Target, a DUF4124 domain-containing protein from Chitinibacteraceae: MIKTGVFALMLATVAAAHAAPDLACYQSSSNKRTYCIDRTEATSSGPMRAAPAYQLEEDGTNKPTGLSVLANCESKKTGLLDANGTDITGGRTPSPVATALAETLCKLPTPKNNPLLPTF

Starting minibinder: QEAVRLSIESFSFFLDALDVDYVVVVTDKPDEKDLVEKFENLFSSYPNVPYKIVFFPFLEEQYDVEKDDYIYFIVTEQ

Co-folded model of the target and the binder:
């Protein structure tokens, strides 16, 4: 009787569930909203990095904002991408929460390449 | 002046992530009372951001509006 094989199969399915998002989250000082990036979704092109931004709900779920944080990791500039990948920063000053997300992006090991990232 | 086309949900993060001086909401649907109320509720969370809702007829003929986004934002530095 071989009981060990069935137990090993169930462990494999549990291990796949451990591939959860790797969130870095920061709270906006002007309101109570918390925004996150998933470190596993970061992409790069030269000095540029981007990751989709999420809003952390009070129930612990992550709601997509539809925007991405964009960073130039050489110049330390922070911006935003829209859903189409267009830079919508417009020369505006980033908030502390956006800056923190961008700084987190720039500390990652080199993310997957995306040559379509805009530059600034 | 710049024009940024966003959903209301995306616009909340835009306002929290960037220092925005002034907003003009442009719509070609002035009789949509629910729309105006949605913007008033949004901006109630941003009392330091002045805003204005402007009717601009035939907006859809000037812009490609393929999604559920009926609202165009012009965000300017003052």
């Amino acid at each position: 009787m071989i009981k060990t094989g069935v137990f090993a199969l169930m462990l494999a399915t549990v291990a796949a569930a451990h591939a959860a998002p790797d969130l870095a989250c920061y709270q906006s000082s002007s309101n109570k909203r918390t925004y996150c990036i998933d470190r596993t979704e970061a992409t790069s092109s030269g000095p540029m990095r981007a990751a989709p931004a999420y809003q952390l709900e009070e129930d612990g779920t992550n709601k997509p904002t539809g925007l991405s944080v964009l960073a130039n990791c050489e110049s330390k500039k922070t911006g935003l991408l829209d859903a189409n990948g267009t830079d919508i920063t417009g020369g505006r000053t980033p908030s502390p929460v956006a800056t923190a997300l961008a700084e987190t992006l720039c500390k990652l090991p080199t993310p997957k390449n995306n040559p379509l990232l805009p530059t600034f | 002046q710049e024009a940024v086309r966003l959903s209301i949900e995306s616009f909340s993060f835009f306002l929290d992530a960037l220092d925005v001086d002034y907003v003009v909401v442009v719509t070609d649907k002035p009789d949509e009372k629910d729309l105006v109320e949605k913007f008033e509720n949004l901006f109630s969370s941003y009392p330091n951001v002045p805003y204005k809702i402007v009717f601009f007829p035939f907006l859809e003929e000037q812009y490609d509006v393929e999604k559920d986004d009926y609202i165009y934002f012009i965000v300017t530095e003052q």

Nothing here was measured: all structures and effects on binding are a model's predictions.

## Variant 1

Checked in silico, serine 10 to asparagine with alanine 17 to valine looks like a large downgrade. Both lie in the binder's first helix. Asn10 keeps the hydrogen bond to the target's Thr65 backbone but leaves Leu67. Val17 reaches target Ala98 but loses one of two hydrogen bonds to Ser95. Either change could be responsible.

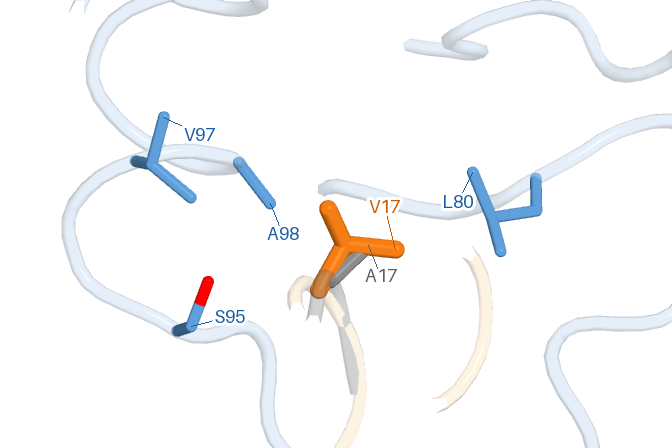
Alanine 17 to valine, with the old side chain gray, the new orange, and target Leu80, Ser95, Val97 and Ala98 blue. The close-ups each come from a single predicted structure, whose polar contacts are dashed; only those that persist from model to model count as bonds in the text.

## Variant 2

With valine 75 to tyrosine, the binder is predicted to hold about as tightly as the incumbent. This fourth-strand position loses its packing and backbone hydrogen bond with target Arg92, while binder Phe13 gains target Leu101. The valine's contacts appear dispensable.

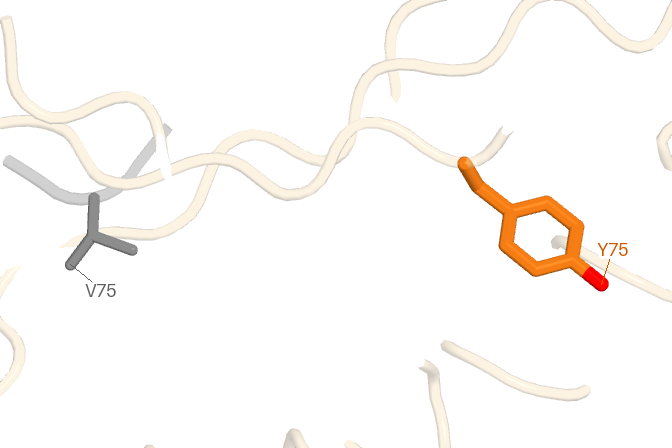
Valine 75 to tyrosine, with the old binder overlaid on the new pose and no target residue close enough to draw.

## Variant 3

Predicted affinity for phenylalanine 13 to tyrosine with alanine 17 to tryptophan goes down. Phe13 occupies a largely hydrophobic target patch of Tyr35, Ala53, Thr65, Leu67, Val69 and Leu80. Tyr13 keeps only Tyr35 and Thr65, adding a hydrogen bond to target Gln55. Trp17 takes over much of the patch and the binder moves, suggesting that the two rings compete for space.

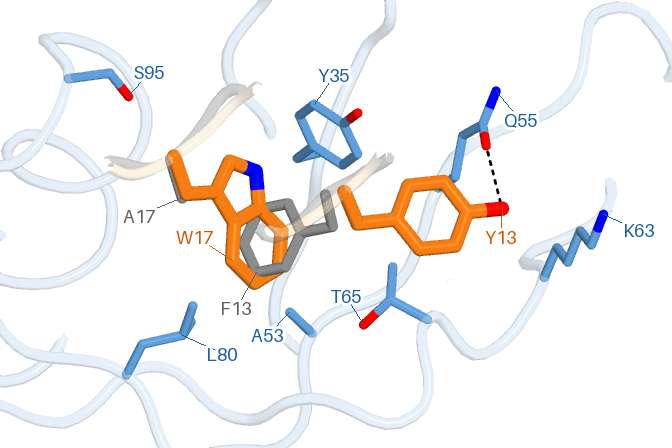
Phenylalanine 13 to tyrosine and alanine 17 to tryptophan, near target Tyr35, Ala53, Gln55, Thr65 and Leu80.

## Variant 4

In silico, glutamine at 14 in place of phenylalanine is a severe downgrade. Phe14, in the first helix, rests against target Ile88 and Arg92; with glutamine, the binder cannot be placed reliably. A polar amide probably cannot replace the ring's broad nonpolar surface.

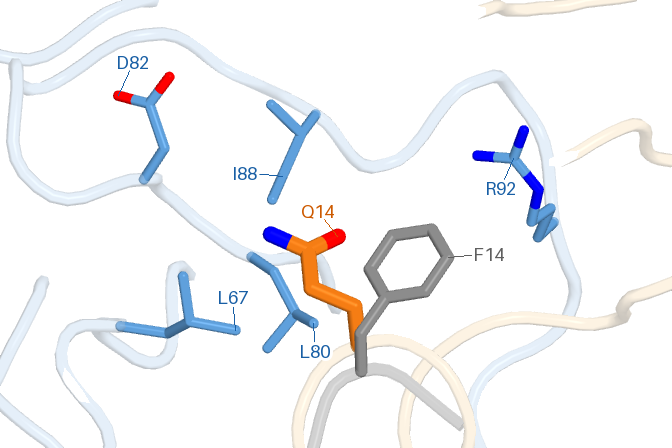
Phenylalanine 14 to glutamine, overlaid on the earlier pose near target Ile88 and Arg92.

## Variant 5

Leucine 6 to phenylalanine with phenylalanine 14 to arginine is predicted to bind much more loosely. Leu6, on the first strand, only grazes the target, and neither new side chain holds a contact. The binder repositions, losing salt bridges from its Glu2 and Asp16 to target Arg92 and Arg33. Losing the ring at 14 is a plausible cause, though not isolated here.

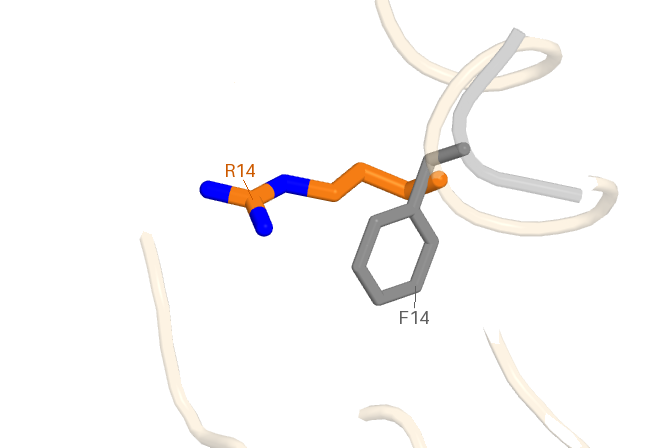
Phenylalanine 14 to arginine, with the old binder overlaid on the new pose and no target residue within drawing range.

## Variant 6

Computed affinity falls for aspartate 16 to asparagine with alanine 17 to valine. Neutral Asn16 loses the salt bridge to target Arg33 and trades a hydrogen bond to Tyr35 for one to Ser28. Val17 again loses a bond to target Ser95. Its presence in two weaker variants suggests, without proving, that this helix position has little room.

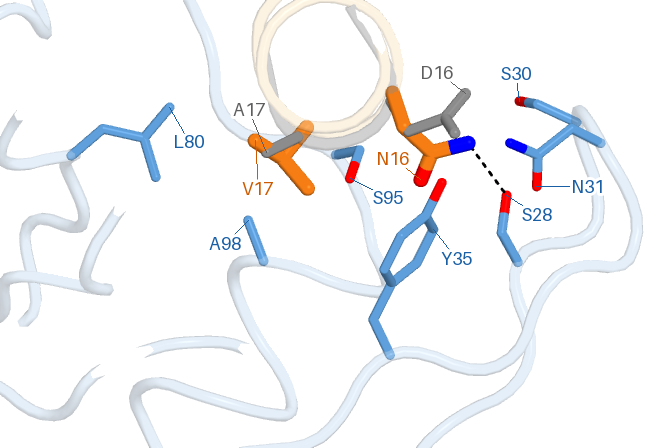
Aspartate 16 to asparagine and alanine 17 to valine, near target Ser28, Asn31, Tyr35, Leu80 and Ser95.

## Variant 7

Leucine 6 to tyrosine with tyrosine 46 to histidine looks like a downgrade in the model. Tyr6 settles against target Ile88, and His46, in a binder loop, preserves the hydrogen bond to target Arg33. The contacts do not explain the decline.

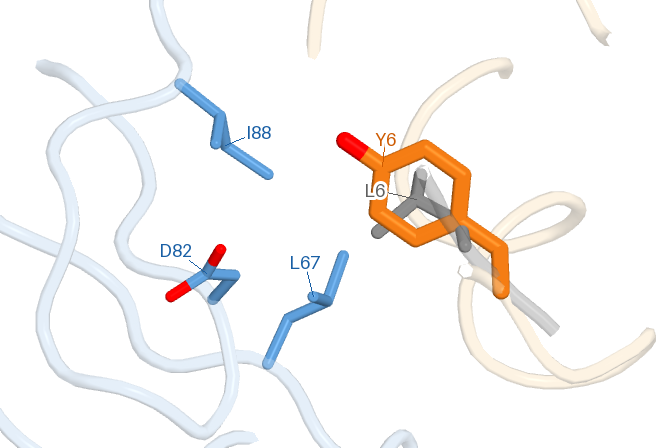
Leucine 6 to tyrosine, beside target Leu67, Asp82 and Ile88.

## Variant 8

With glutamate 9 to tyrosine and phenylalanine 14 to tryptophan, predicted binding roughly matches the incumbent's. Tyr9 leans on target Lys63, which the glutamate only brushed, while Trp14 meets Ile88 and Arg92 more lightly than phenylalanine. An aromatic ring at 14 may suffice, or the two changes may offset each other.

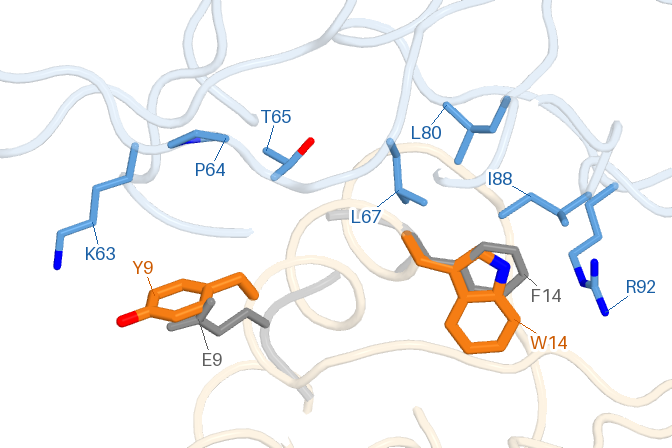
Glutamate 9 to tyrosine and phenylalanine 14 to tryptophan, near target Lys63, Ile88 and Arg92.

## Variant 9

Predicted affinity for phenylalanine 13 to tryptophan with leucine 18 to isoleucine drops sharply. Trp13 extends to target Val97, Ala98 and Leu101 but leaves Val69. Ile18, just past the helix, keeps target Leu80 and Arg92 but loses Thr89. Shape may matter more than added nonpolar surface, although the changes cannot be separated.

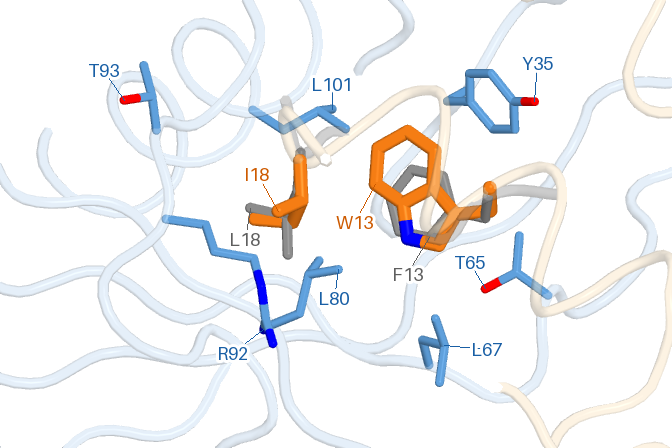
Phenylalanine 13 to tryptophan and leucine 18 to isoleucine, near target Tyr35, Leu80, Arg92 and Leu101.

## Variant 10

Modelled together, glutamate 2 to alanine and alanine 17 to proline are a major downgrade, with no reliable binding arrangement. Ala2 cannot form the first strand's salt bridge to target Arg92. Proline lacks a backbone amide hydrogen and may distort the helix end that bonds to target Ser95. Either could contribute.

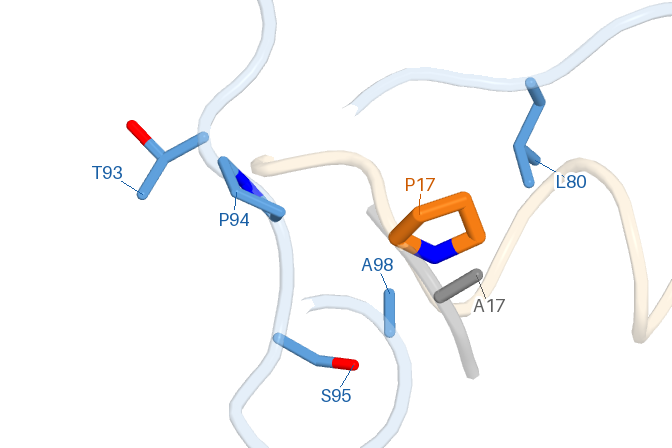
Alanine 17 to proline, overlaid on the earlier pose near target Leu80, Pro94 and Ser95.

## Variant 11

With aspartate 16 to alanine, the binder is predicted to grip more tightly, and this variant becomes the incumbent. Ala16 gives up the salt bridge to target Arg33 and hydrogen bonds to Asn31 and Tyr35, but retains Tyr35 packing and the backbone bond to Ser95. Binder Ser12 now bonds to Arg33, and binder Tyr46 switches from Arg33 to Asn31. Alanine favors helices and avoids the cost of stripping water from a carboxylate, which may outweigh the lost bonds.

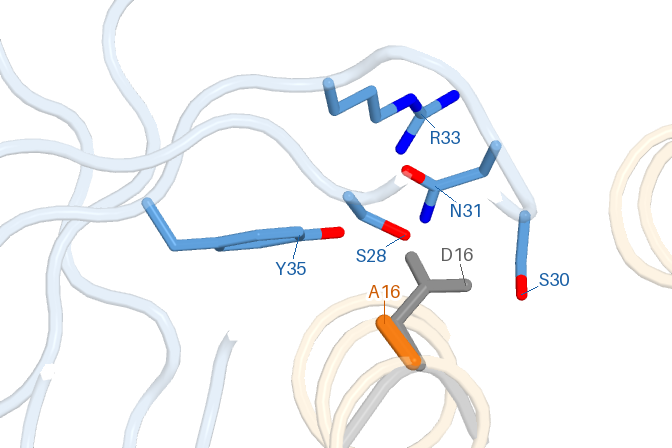
Aspartate 16 to alanine, beside target Asn31, Arg33 and Tyr35.

## Variant 12

Predicted affinity for valine 65 to isoleucine with valine 75 to tryptophan goes up, and both join Ala16 in the incumbent. Neither binder residue, Ile65 in a loop or Trp75 on the fourth strand, makes lasting target contact. Position 75 releases target Arg92, but binder Ile74 and Thr76 engage it, and binder Val4 meets target Ile88. The benefit seems indirect and cannot be assigned to either change alone.

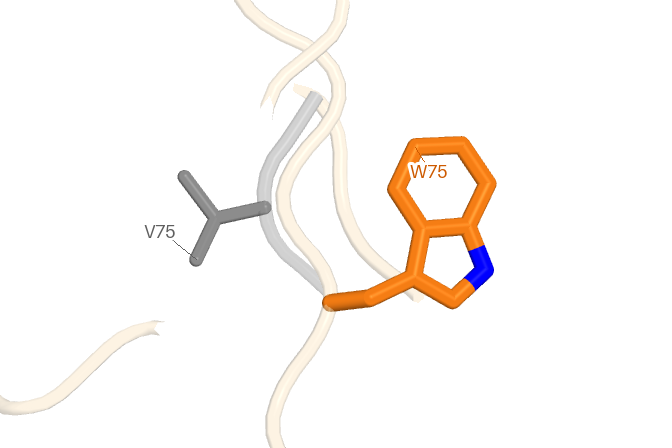
Valine 75 to tryptophan, with the old binder overlaid on the new pose and no target residue near enough to show.

## Variant 13

Checked in silico, tyrosine 46 to phenylalanine looks neutral. Without the hydroxyl, the hydrogen bond to target Asn31 disappears, but the ring still lies against Ser30 and Asn31. Binder Glu9 and Ser12 also lose their links to target Lys63 and Arg33, at no evident net cost.

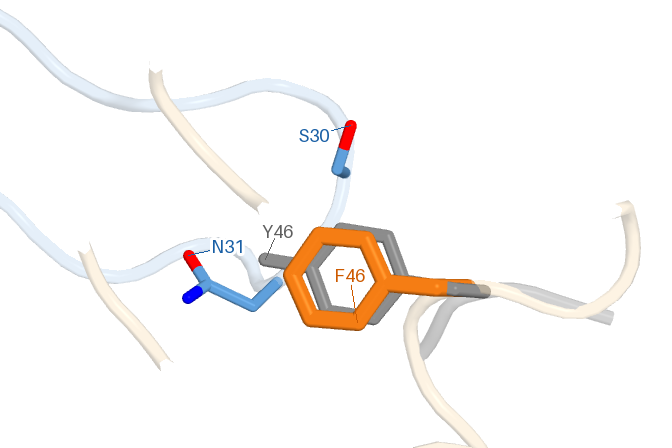
Tyrosine 46 to phenylalanine, beside target Ser30 and Asn31.

## Variant 14

Glutamate 9 to arginine is predicted to loosen binding greatly. In the incumbent, Glu9 forms a salt bridge with target Lys63; Arg9 merely skims Pro64 and Thr65. Binder Phe14 and Ile74 also lose target Leu80 and Arg92, respectively. Since uncharged tyrosine was tolerated in an earlier pairing, charge repulsion may matter more than the missing bridge.

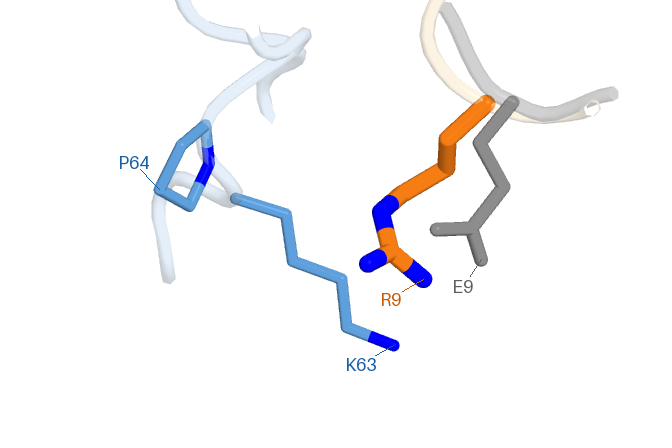
Glutamate 9 to arginine, near target Lys63 and Pro64.

## Variant 15

Computed affinity for serine 12 to alanine falls steeply. Removing this helix residue's hydroxyl ends its hydrogen bond to target Arg33, and binder Ile74 loses target Arg92. Serine seems well suited to this polar edge, but the bond also vanished harmlessly in variant 13, so it is an incomplete explanation.

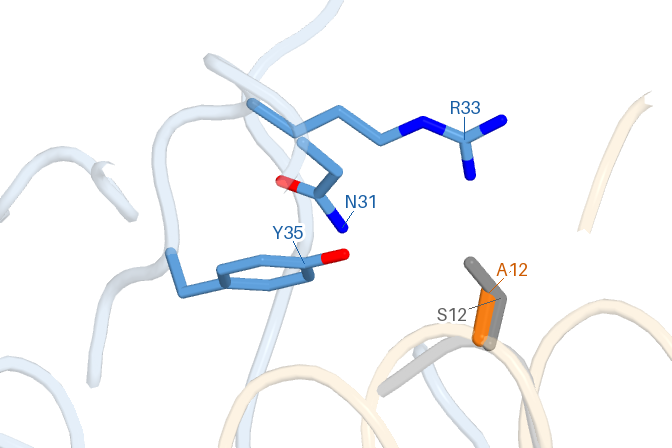
Serine 12 to alanine, near target Asn31, Arg33 and Tyr35.

## Variant 16

In the model, tyrosine 46 to phenylalanine with proline 50 to glutamate is a downgrade. Phe46 sits as in variant 13, where it was neutral, which implicates Glu50. Neither residue at 50 holds the target, yet binder Thr76 loses its hydrogen bond to target Arg92. Proline's rigidity may support the binder's loop.

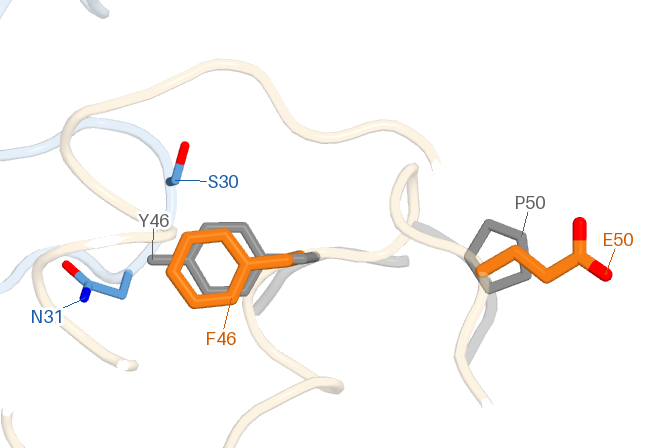
Tyrosine 46 to phenylalanine and proline 50 to glutamate, with target Ser30 and Asn31.

## Variant 17

Leucine 6 to phenylalanine, on its own, is expected to bind far more loosely. The ring keeps the incumbent's contact with target Ile88 and adds Leu67, but binder Ser12 and Ile74 lose target Arg33 and Arg92. All variants with an aromatic residue here fare worse, suggesting that the bulk disturbs the fit elsewhere.

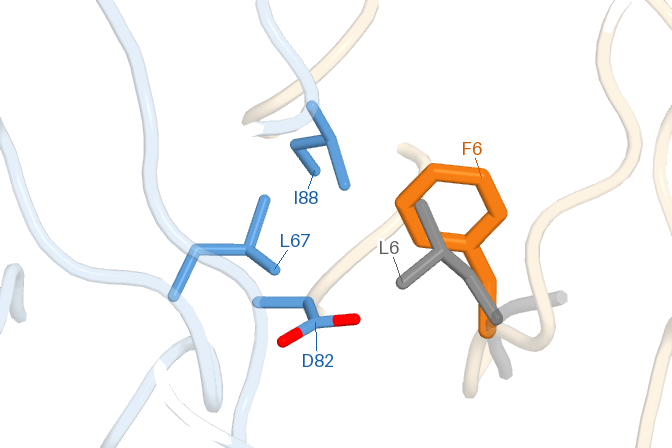
Leucine 6 to phenylalanine, beside target Leu67, Asp82 and Ile88.

## Final design

The best design is variant 12, carrying Ala16, Ile65 and Trp75. It is predicted to bind far better than the start, with a confidently modelled interface.

Final sequence: QEAVRLSIESFSFFLAALDVDYVVVVTDKPDEKDLVEKFENLFSSYPNVPYKIVFFPFLEEQYDIEKDDYIYFIWTEQ

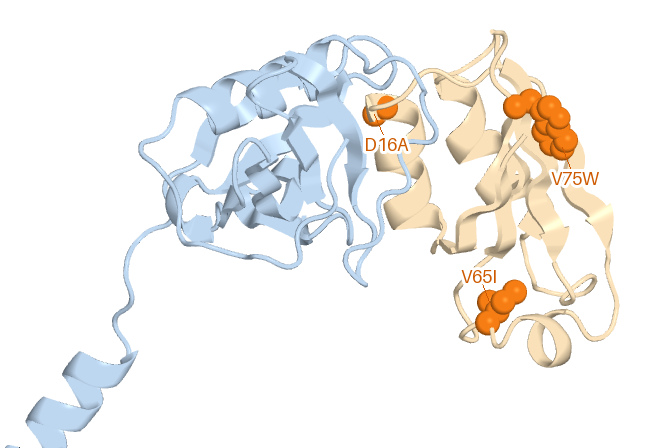
The final complex, with the target pale blue, the binder pale orange, and side chains that differ from the start as orange spheres.

The predictions favor a nonpolar core built on the binder's first helix: Phe13 in the target's patch between Tyr35 and Leu80, and an aromatic ring at 14 against Ile88 and Arg92. Small alanines at 16 and 17 suit the close backbone approach to target Ser95, with Leu18 alongside, though 13, 17 and 18 were only changed in pairs.

Around this core, the favored binder has Leu6 against target Ile88, Glu9 facing Lys63, Ser10 at the Thr65 backbone, Ser12 facing Arg33, and tyrosine or phenylalanine at 46. Its Glu2, Ile74 and Thr76 surround target Arg92, and Pro50, Ile65 and Trp75 appear to matter indirectly.

The predictions disfavor polar or charged residues at binder position 14, positive charge at 9, aromatic bulk at 6, removal of the hydroxyl at 12 and, less certainly, anything larger than alanine at 17. Extra contacts alone do not reliably improve predicted binding.